The target is a glutaredoxin domain-containing protein from Pseudomonadota.

Target sequence: MRVALALLLGLSSMGLTAQDFFASPQTDTPIVADDPVPAAFRERLHEPKVVLFSASWCDYCKLVQRQLDAANIAYLNLDIETDPLGKELRPLFPGGDFVPVTIIGDGVIYGADPNRIIALARQ

Starting binder: NIGYILSEAAKGLDDEGIEEYAEEIRREFSKEQLFEIAQFILMNPASREAHKVGERLLFVLKEMGMKEEVVSYLRKNGLDKLANKVAQ

Co-folded model of the target and the binder:
């Protein structure tokens, strides 16, 4: 039932692999964000450079947090369910309630890509 | 992107619905595709229900004989608590 509806909506996506979901930069390739940050977000929240949208049940959000901590990168964690600011600001980005979503300066990375997040944060 | 759509479709399911949905997904995809879908959903959950579906799919993969691959993936990605659950 739900799968049949999902397949109908996503027919063009059939055949995707984990590699399609985990694309990471190679040597000689510039590290870039997925999308620009909406102006409304930075008008509302000027700092810090790195902001992580997360949820308590999200294991990969915890992985990103651990990697940022290990790399000594300062960030603001905004839980989309419990933080009023997280609830307010998450809708400015596409993908409904998908987490993690990481803002780095004026760029956005969707999903758990700690290596790319750290690389962009250090630029 | 099918992982995104499958993740969104999990919204509102209770625990029994999550189990049924995971079985529906299992029936529609090869073992290799199922593993890729589980990884995507866990990396990009749209809800608590979607995250639970992703976890359930890892246990389905264990039942299909991929326990060692799943555990190895989870440990490589630092998800030791979940890896321990699957390894049991």
């Amino acid at each position: 039932m739900r799968v049949a509806l999902a397949l109908l909506l996503g027919l063009s996506s059939m055949g995707l692999t984990a590699q399609d979901f985990f694309a990471s930069p190679q040597t000689d390739t510039p590290i870039v964000a997925d999308d620009p940050v909406p102006a409304a977000f930075r008008e509302r929240l000027h700092e810090p450079k790195v902001v992580l949208f997360s949820a308590s049940w999200c294991d990969y959000c915890k992985l990103v947090q651990r990697q940022l901590d290990a790399a000594n990168i300062a960030y603001l964690n905004l839980d989309i369910e419990t933080d009023p600011l997280g609830k307010e600001l998450r809708p400015l980005f596409p993908g409904g309630d998908f987490v993690p979503v990481t803002i780095i300066g004026d760029g956005v990375i969707y999903g758990a890509d700690p290596n790319r997040i750290i690389a962009l944060a250090r630029q | 992107n099918i992982g995104y759509i499958l993740s969104e479709a999990a919204k509102g399911l209770d625990d029994e619905g999550i189990e049924e949905y995971a079985e529906e997904i299992r029936r529609e995809f090869s073992k290799e595709q199922l593993f890729e879908i589980a990884q995507f959903i866990l990396m990009n959950p749209a809800s608590r229900e979607a995250h639970k579906v992703g976890e359930r799919l890892l246990f389905v993969l264990k039942e299909m004989g991929m326990k060692e691959e799943v555990v190895s993936y989870l440990r490589k990605n630092g998800l030791d608590k979940l890896a321990n659950k699957v390894a049991q």

Every structure and effect on binding below is a computed prediction, plausible perhaps, but never measured.

## Variant 1: N44M and G78Y

Problem: Does a variant with two loop mutations, N44M and G78Y, bind less well than the starting design, our first baseline?

Solution: Yes, it is predicted to bind less well. In the baseline, binder Asn44 rests against target Phe98, and the backbone of binder Gly78 hydrogen-bonds to target Arg66. The variant cannot be placed reliably on the target. Either larger side chain might crowd its loop, but their effects cannot be separated.

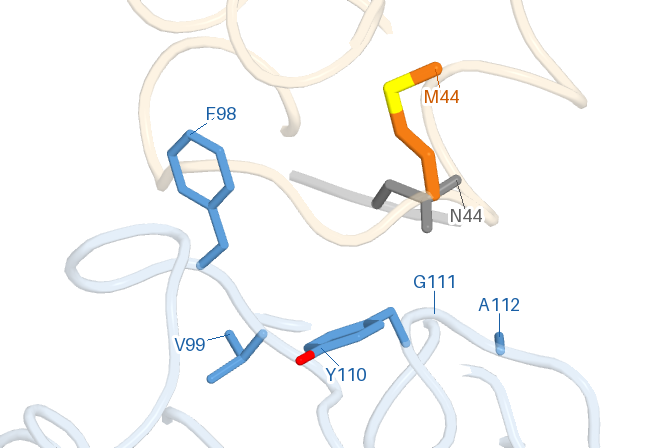
N44M near target Phe98, Val99 and Ala112, with the old side chain gray, the new one orange and target residues blue. Only one of the repeated predictions is pictured each time, with dashes for its possible hydrogen bonds; the text follows the consensus of the predictions, so the two can differ.

## Variant 2: N1I and L79N

Problem: Does the binder bind better with N1I and L79N?

Solution: No, predicted binding is far worse, and no dependable complex emerges. Binder Asn1 only grazes the target in the baseline, whereas binder Leu79 lies against target Asp59 and Tyr60. Putting a polar amide in place of that hydrophobic side chain seems the likelier cause.

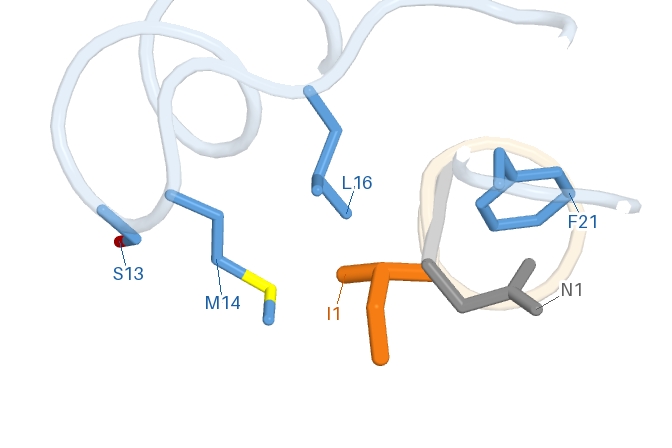
N1I beside target Ser13, Met14, Leu16 and Phe21.

## Variant 3: P45W and S47W

Problem: Is the binder improved by P45W and S47W, both in the loop after helix 3?

Solution: It appears not; modelled binding worsens sharply. Binder Pro45 nestles against target Trp57, Cys58 and Val99 and shares a backbone hydrogen bond with that valine, while binder Ser47 brushes target Trp57. Two bulky indole rings may not fit here, though the variant's placement is too uncertain to tell.

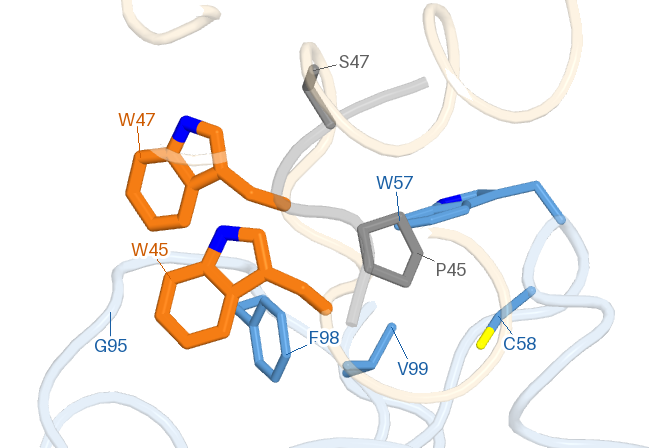
P45W and S47W among target Trp57, Cys58, Phe98 and Val99.

## Variant 4: M43Q

Problem: Does the M43Q variant, altered at the end of helix 3, bind less well than the baseline?

Solution: No, it is predicted to bind better. Binder Met43 touches target Tyr60 and Ala112, and glutamine keeps only the tyrosine contact. A polar side chain of similar length may suit a partly exposed site, but the contacts alone do not explain the gain. M43Q joins the baseline.

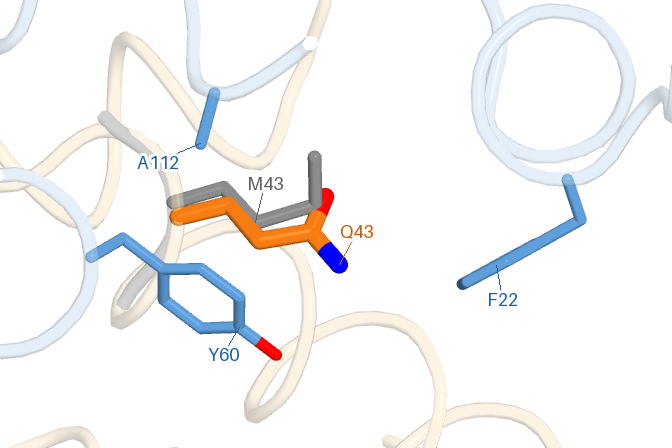
M43Q with target Phe22, Tyr60 and Ala112.

## Variant 5: E36T and A46K

Problem: Is binding better with E36T and A46K?

Solution: No, it is computed to be much worse. In the baseline, Glu36 in binder helix 3 meets target Phe21 and Phe22, and the binder's loop residue Ala46 meets target Phe98. Threonine has less reach and lysine needs more room, but without a trustworthy structure for the variant, either could be responsible.

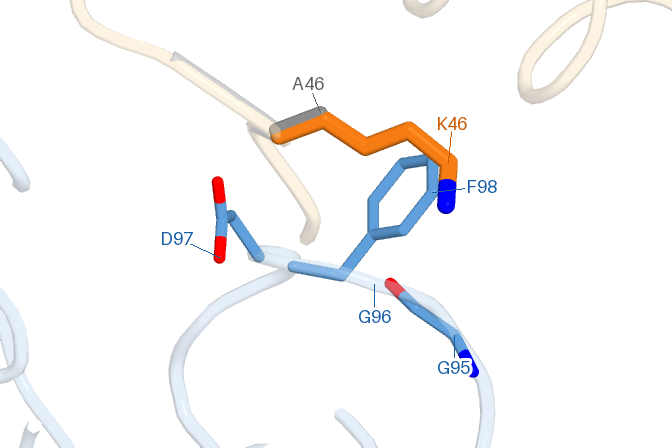
A46K near target Asp97 and Phe98, with the variant overlaid on the earlier design's pose.

## Variant 6: Q33W and A46M

Problem: Do Q33W and A46M improve the binder?

Solution: It appears not; predicted binding falls steeply, leaving no clear binding arrangement. Gln33 in binder helix 3 has no lasting target contact, so suspicion falls on binder Ala46, where methionine could crowd target Phe98. The new tryptophan may also contribute.

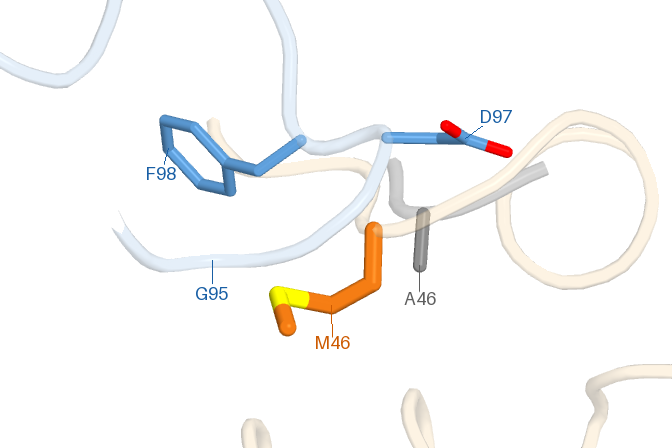
A46M beside target Gly95, Asp97 and Phe98.

## Variant 7: N1F

Problem: Does the N1F variant bind less well than the baseline?

Solution: Yes, its modelled binding is weaker. The binder's first residue, which in this baseline leans on target Phe21, switches to target Leu16, and binder Ile2 loses target Leu7. The aromatic ring seems to rearrange the packing at this end without strengthening it.

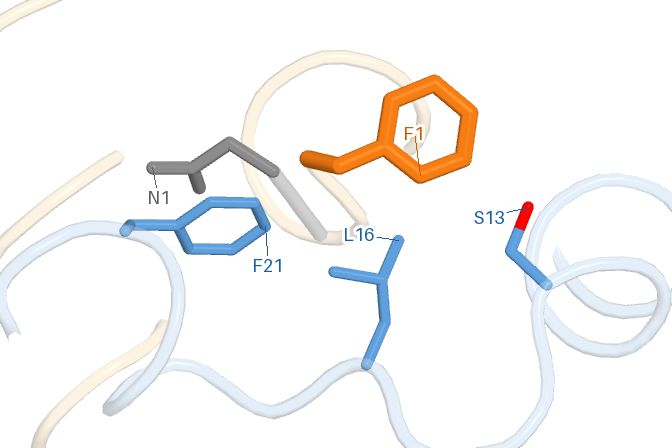
N1F with target Ser13, Leu16 and Phe21.

## Variant 8: R48K and L79F

Problem: Does the binder bind better with R48K in helix 4 and L79F in the loop after helix 5?

Solution: Yes, predicted binding improves. Binder Lys48 still lies against target Trp57, although arginine's salt bridge to target Glu81 disappears. Binder Phe79 keeps leucine's contacts with target Asp59 and Tyr60 and also reaches target Leu63.

Nearby, binder Asn77 gains target Leu63 and takes over from binder Gly78 in hydrogen-bonding to target Arg66, while binder Phe40 loses target Phe21. Broader coverage of the target helix by the ring is a plausible reason for the gain, though the mutations come as a pair. Both are carried forward.

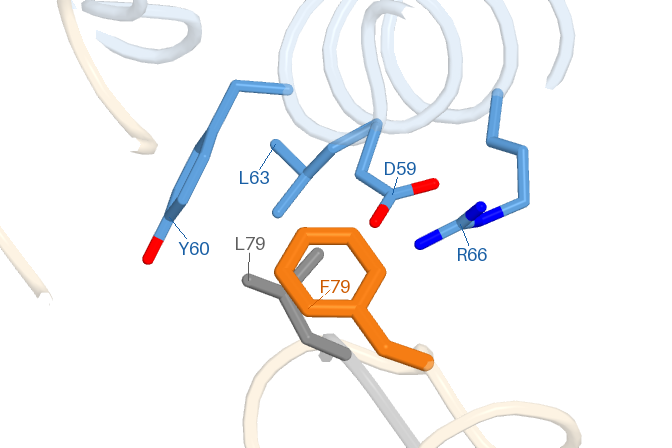
L79F against target Asp59, Tyr60, Leu63 and Arg66.

## Variant 9: E68D and F79L

Problem: Is the binder improved by E68D and F79L?

Solution: It appears not; computed binding is far worse. Position 68 in binder helix 5 makes no steady target contact with either side chain. With leucine back at 79, binder residues 77 and 79 both lose target Leu63, and the hydrogen bond to target Arg66 returns to binder Gly78. This suggests the ring matters, although an indirect effect of E68D remains possible.

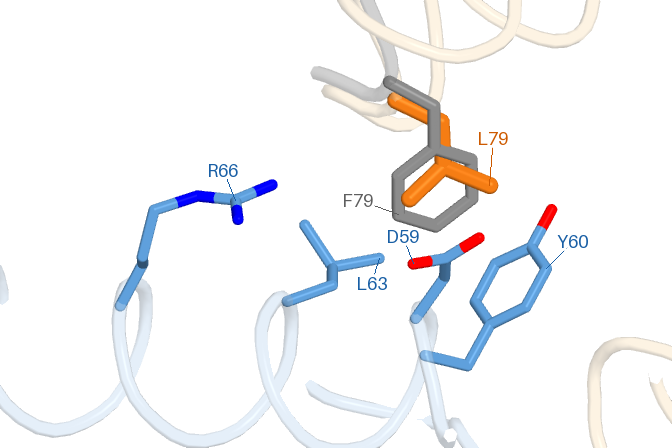
F79L near target Tyr60, Leu63 and Arg66, with the old binder overlaid on the new pose.

## Variant 10: P45S

Problem: Does the P45S variant bind less well than the baseline?

Solution: Yes, far less well in the prediction, which finds no convincing placement. Binder Pro45 fits against target Trp57 and Val99, and its ring restricts the loop's backbone. Serine is small, so excess bulk is an unlikely explanation. Lost nonpolar packing or lost rigidity would fit better.

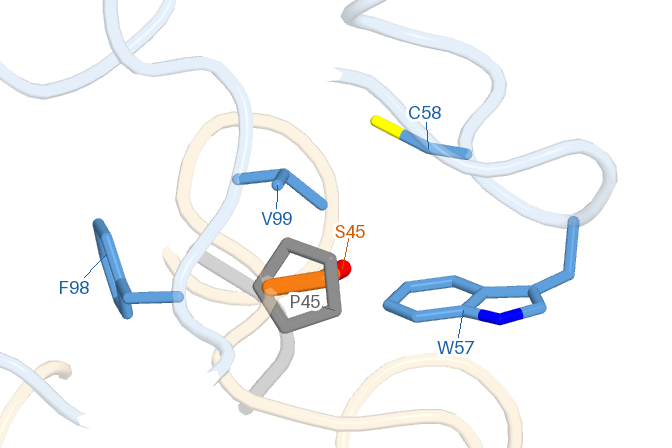
P45S among target Trp57, Cys58, Phe98 and Val99.

## Variant 11: I25L

Problem: Is binding better with I25L in helix 2?

Solution: No, it is predicted to be worse. Neither side chain holds a steady target contact here, yet binder Glu8 loses touch with target Phe98. Moving the side chain's branch point might alter packing between the binder's helices, but the contacts offer no direct explanation.

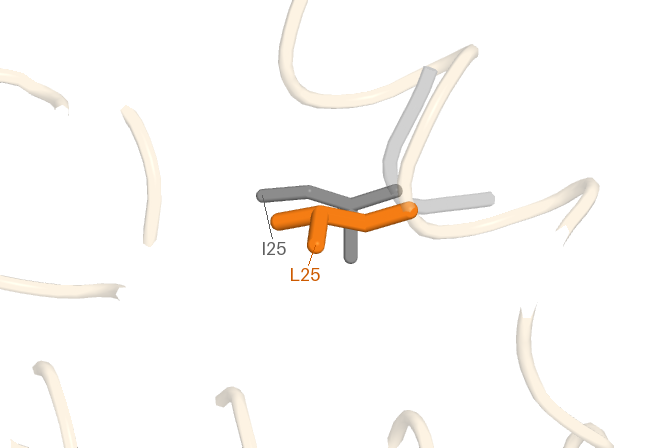
I25L, with no target residue near enough to be drawn.

## Variant 12: S7K

Problem: Does S7K, in helix 1, improve the binder?

Solution: It appears not; modelled binding drops greatly. Binder Ser7 sits against target Phe98, whereas lysine forms a salt bridge with target Asp97. The binder shifts, its Tyr4 and Glu8 leave target Phe98, and its Pro45 stops packing against target Val99. The new charge pair apparently cannot make up for that displacement.

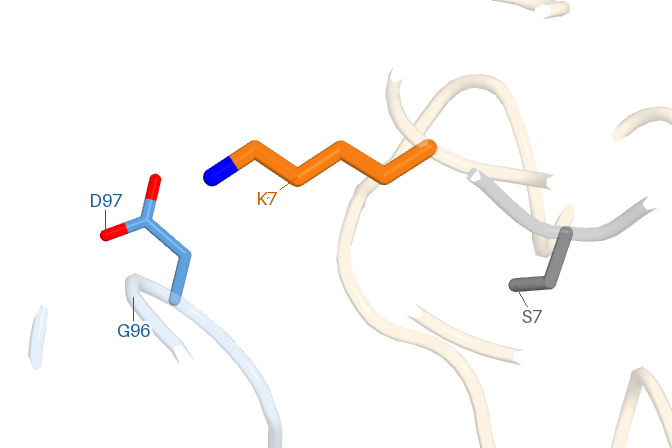
S7K near target Gly96 and Asp97, with the old binder overlaid on the new pose.

## Variant 13: E8S and F79L

Problem: Does the variant with E8S and F79L bind less well than the baseline?

Solution: Yes, it is expected to bind much less well. Shortening binder Glu8 to serine leaves only a glancing contact with target Phe98, and binder residues 77 and 79 again lose target Leu63. Both variants that restore leucine fare badly, which strengthens the case for phenylalanine without isolating it.

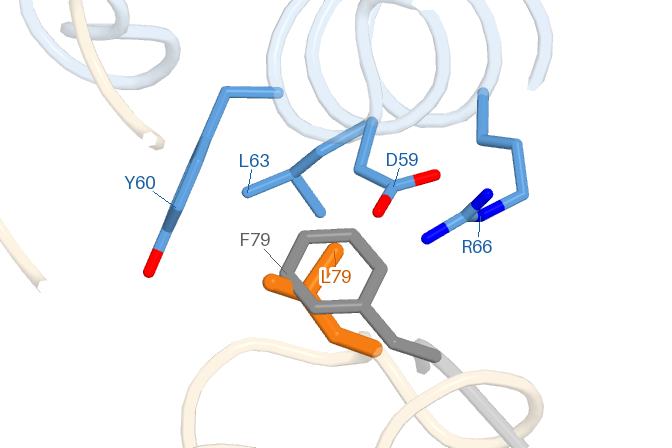
F79L beside target Asp59, Tyr60, Leu63 and Arg66.

## Variant 14: A46K

Problem: Does the binder bind better with A46K alone?

Solution: No, predicted binding is worse. Binder Ala46 sits snugly against target Phe98, but lysine only skims that ring and target Asp97, forming no salt bridge. Binder Ser7 and Glu8 lose the ring too. Together with the earlier lysine and methionine variants, this suggests that position 46 suits a small side chain.

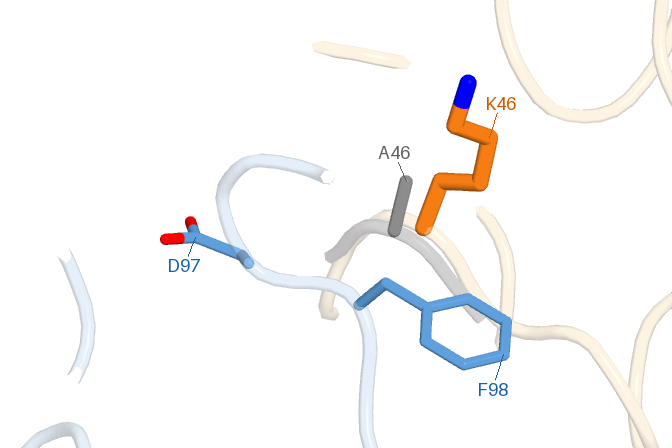
A46K next to target Asp97 and Phe98.

## Variant 15: S7W and K48W

Problem: Is the binder improved by S7W and K48W?

Solution: It appears not; computed binding deteriorates badly, and the complex becomes uncertain. In the baseline, binder Ser7 touches target Phe98 and binder Lys48 touches target Trp57. Aromatic rings can pack well together, but only given space, and at least one of these sites may lack it.

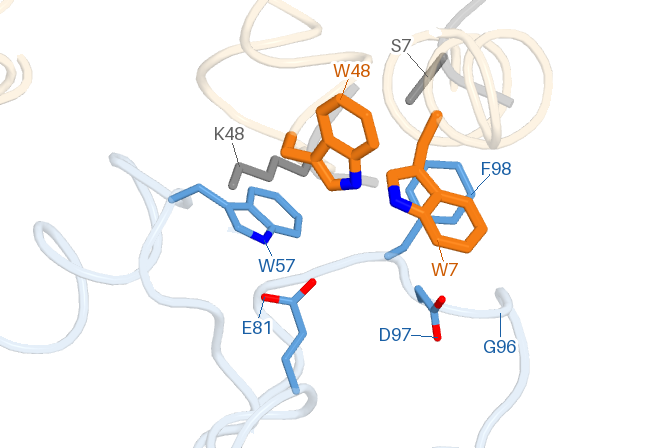
K48W and S7W near target Trp57, Glu81 and Phe98, with the variant overlaid on the earlier design's pose.

## Variant 16: G3L and L57I

Problem: Does the variant with G3L in helix 1 and L57I in helix 4 bind less well than the baseline?

Solution: No, it is predicted to bind better. Neither binder position touches the target consistently, before or after. However, binder His51 now packs against target Asp59 and hydrogen-bonds to its backbone. Leucine favors a helix more than glycine does, and isoleucine could adjust internal packing, so either might help indirectly. Both enter the baseline.

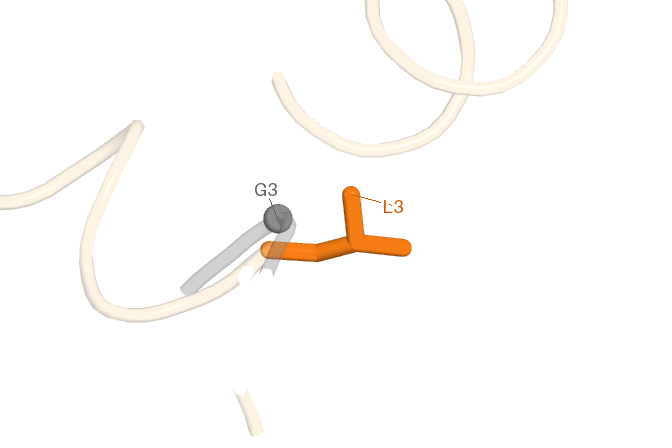
G3L, with the old binder overlaid on the new pose and no target residue close enough to show.

## Variant 17: I25L

Problem: Does this updated baseline bind better with I25L?

Solution: No, modelled binding is about the same. Binder Ile25 now contacts target Val3, which leucine hardly reaches. Binder Tyr4, Ser7 and Glu8 lose target Phe98, while binder Gln43 gains a hydrogen bond to the backbone of target Ala112, perhaps in compensation. The same mutation can fare differently as its surroundings change. Isoleucine stays.

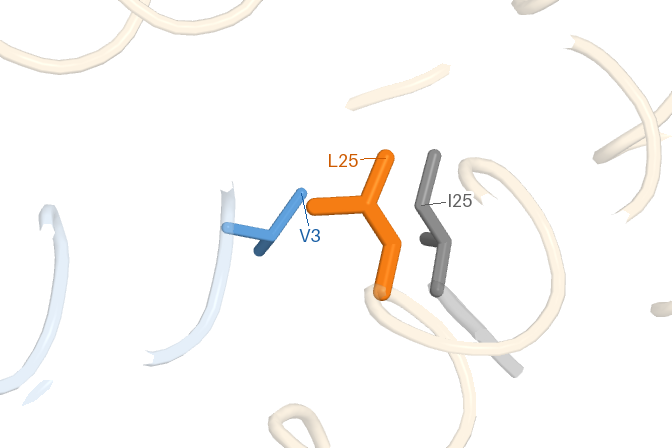
I25L beside target Val3.

## Variant 18: K11T

Problem: Is the binder improved by K11T, in the loop after helix 1?

Solution: It appears so; predicted binding strengthens. Binder Lys11 has a salt bridge with target Asp97, while threonine has no stable target partner. Binder Ser7, Glu8 and Ala46 stop packing against target Phe98, but that alanine gains a backbone-to-backbone hydrogen bond with it. Exposed salt bridges often contribute little, and releasing this one may let the backbones pair. K11T is kept.

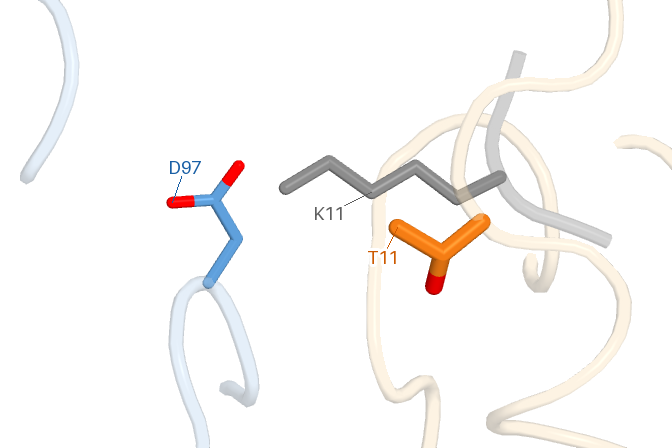
K11T near target Asp97.

## Variant 19: P45A

Problem: Does the P45A variant bind less well than the baseline?

Solution: Yes, its computed binding is far weaker. Alanine keeps proline's contact with target Trp57 and gains a backbone hydrogen bond to target Val99, but no longer packs against that valine. Binder Ala46 trades its backbone bond to target Phe98 for packing, and binder His51 loses target Asp59. Since variants with tryptophan, serine and alanine all suffer, proline's particular shape and stiffness probably matter.

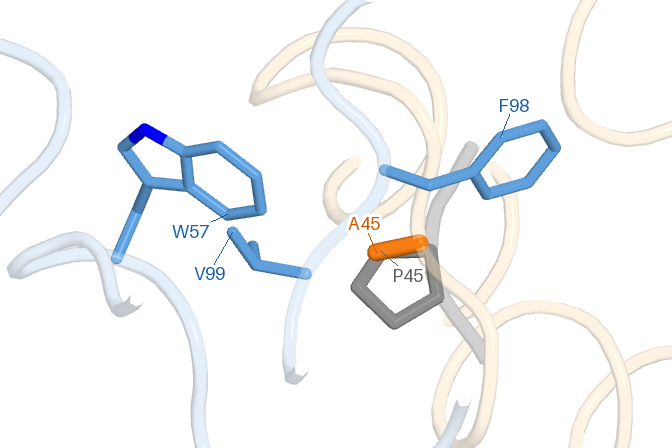
P45A with target Trp57, Phe98 and Val99.

## The resulting design

The best design is variant 18, which carries G3L, K11T, M43Q, R48K, L57I and L79F. It is predicted to bind far better than the start, and its interface is modelled with confidence.

Final sequence: NILYILSEAATGLDDEGIEEYAEEIRREFSKEQLFEIAQFILQNPASKEAHKVGERILFVLKEMGMKEEVVSYLRKNGFDKLANKVAQ

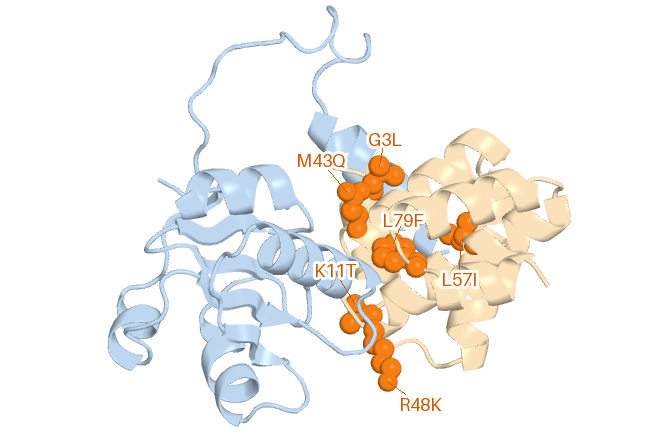
The final complex, with the target pale blue, the binder pale orange and side chains that differ from the start as orange spheres.

## What this target wants

The predictions favor a compact binder loop against target Trp57, Phe98 and Val99, with proline at position 45 and a small residue, alanine, at 46. Beside it, binder Lys48 and His51 cover target Trp57, and the histidine also hydrogen-bonds to the target backbone.

Along the target helix bearing Tyr60 and Leu63, they favor glutamine over methionine at binder position 43 and, judging from paired mutations, phenylalanine over leucine at 79, supported by binder Leu42, Tyr73 and Asn77. The target's N-terminal helix meets largely hydrophobic side chains, including binder Ile5, Leu6, Tyr21 and Ile25, while binder Glu24 hydrogen-bonds to the backbone at its tip.

The predictions discourage replacing binder Pro45, enlarging binder residues 7 or 46, and putting a large hydrophobic residue at position 1. They also give little reason to chase salt bridges to target Asp97 or Glu81: close packing and backbone hydrogen bonds appear to count for more.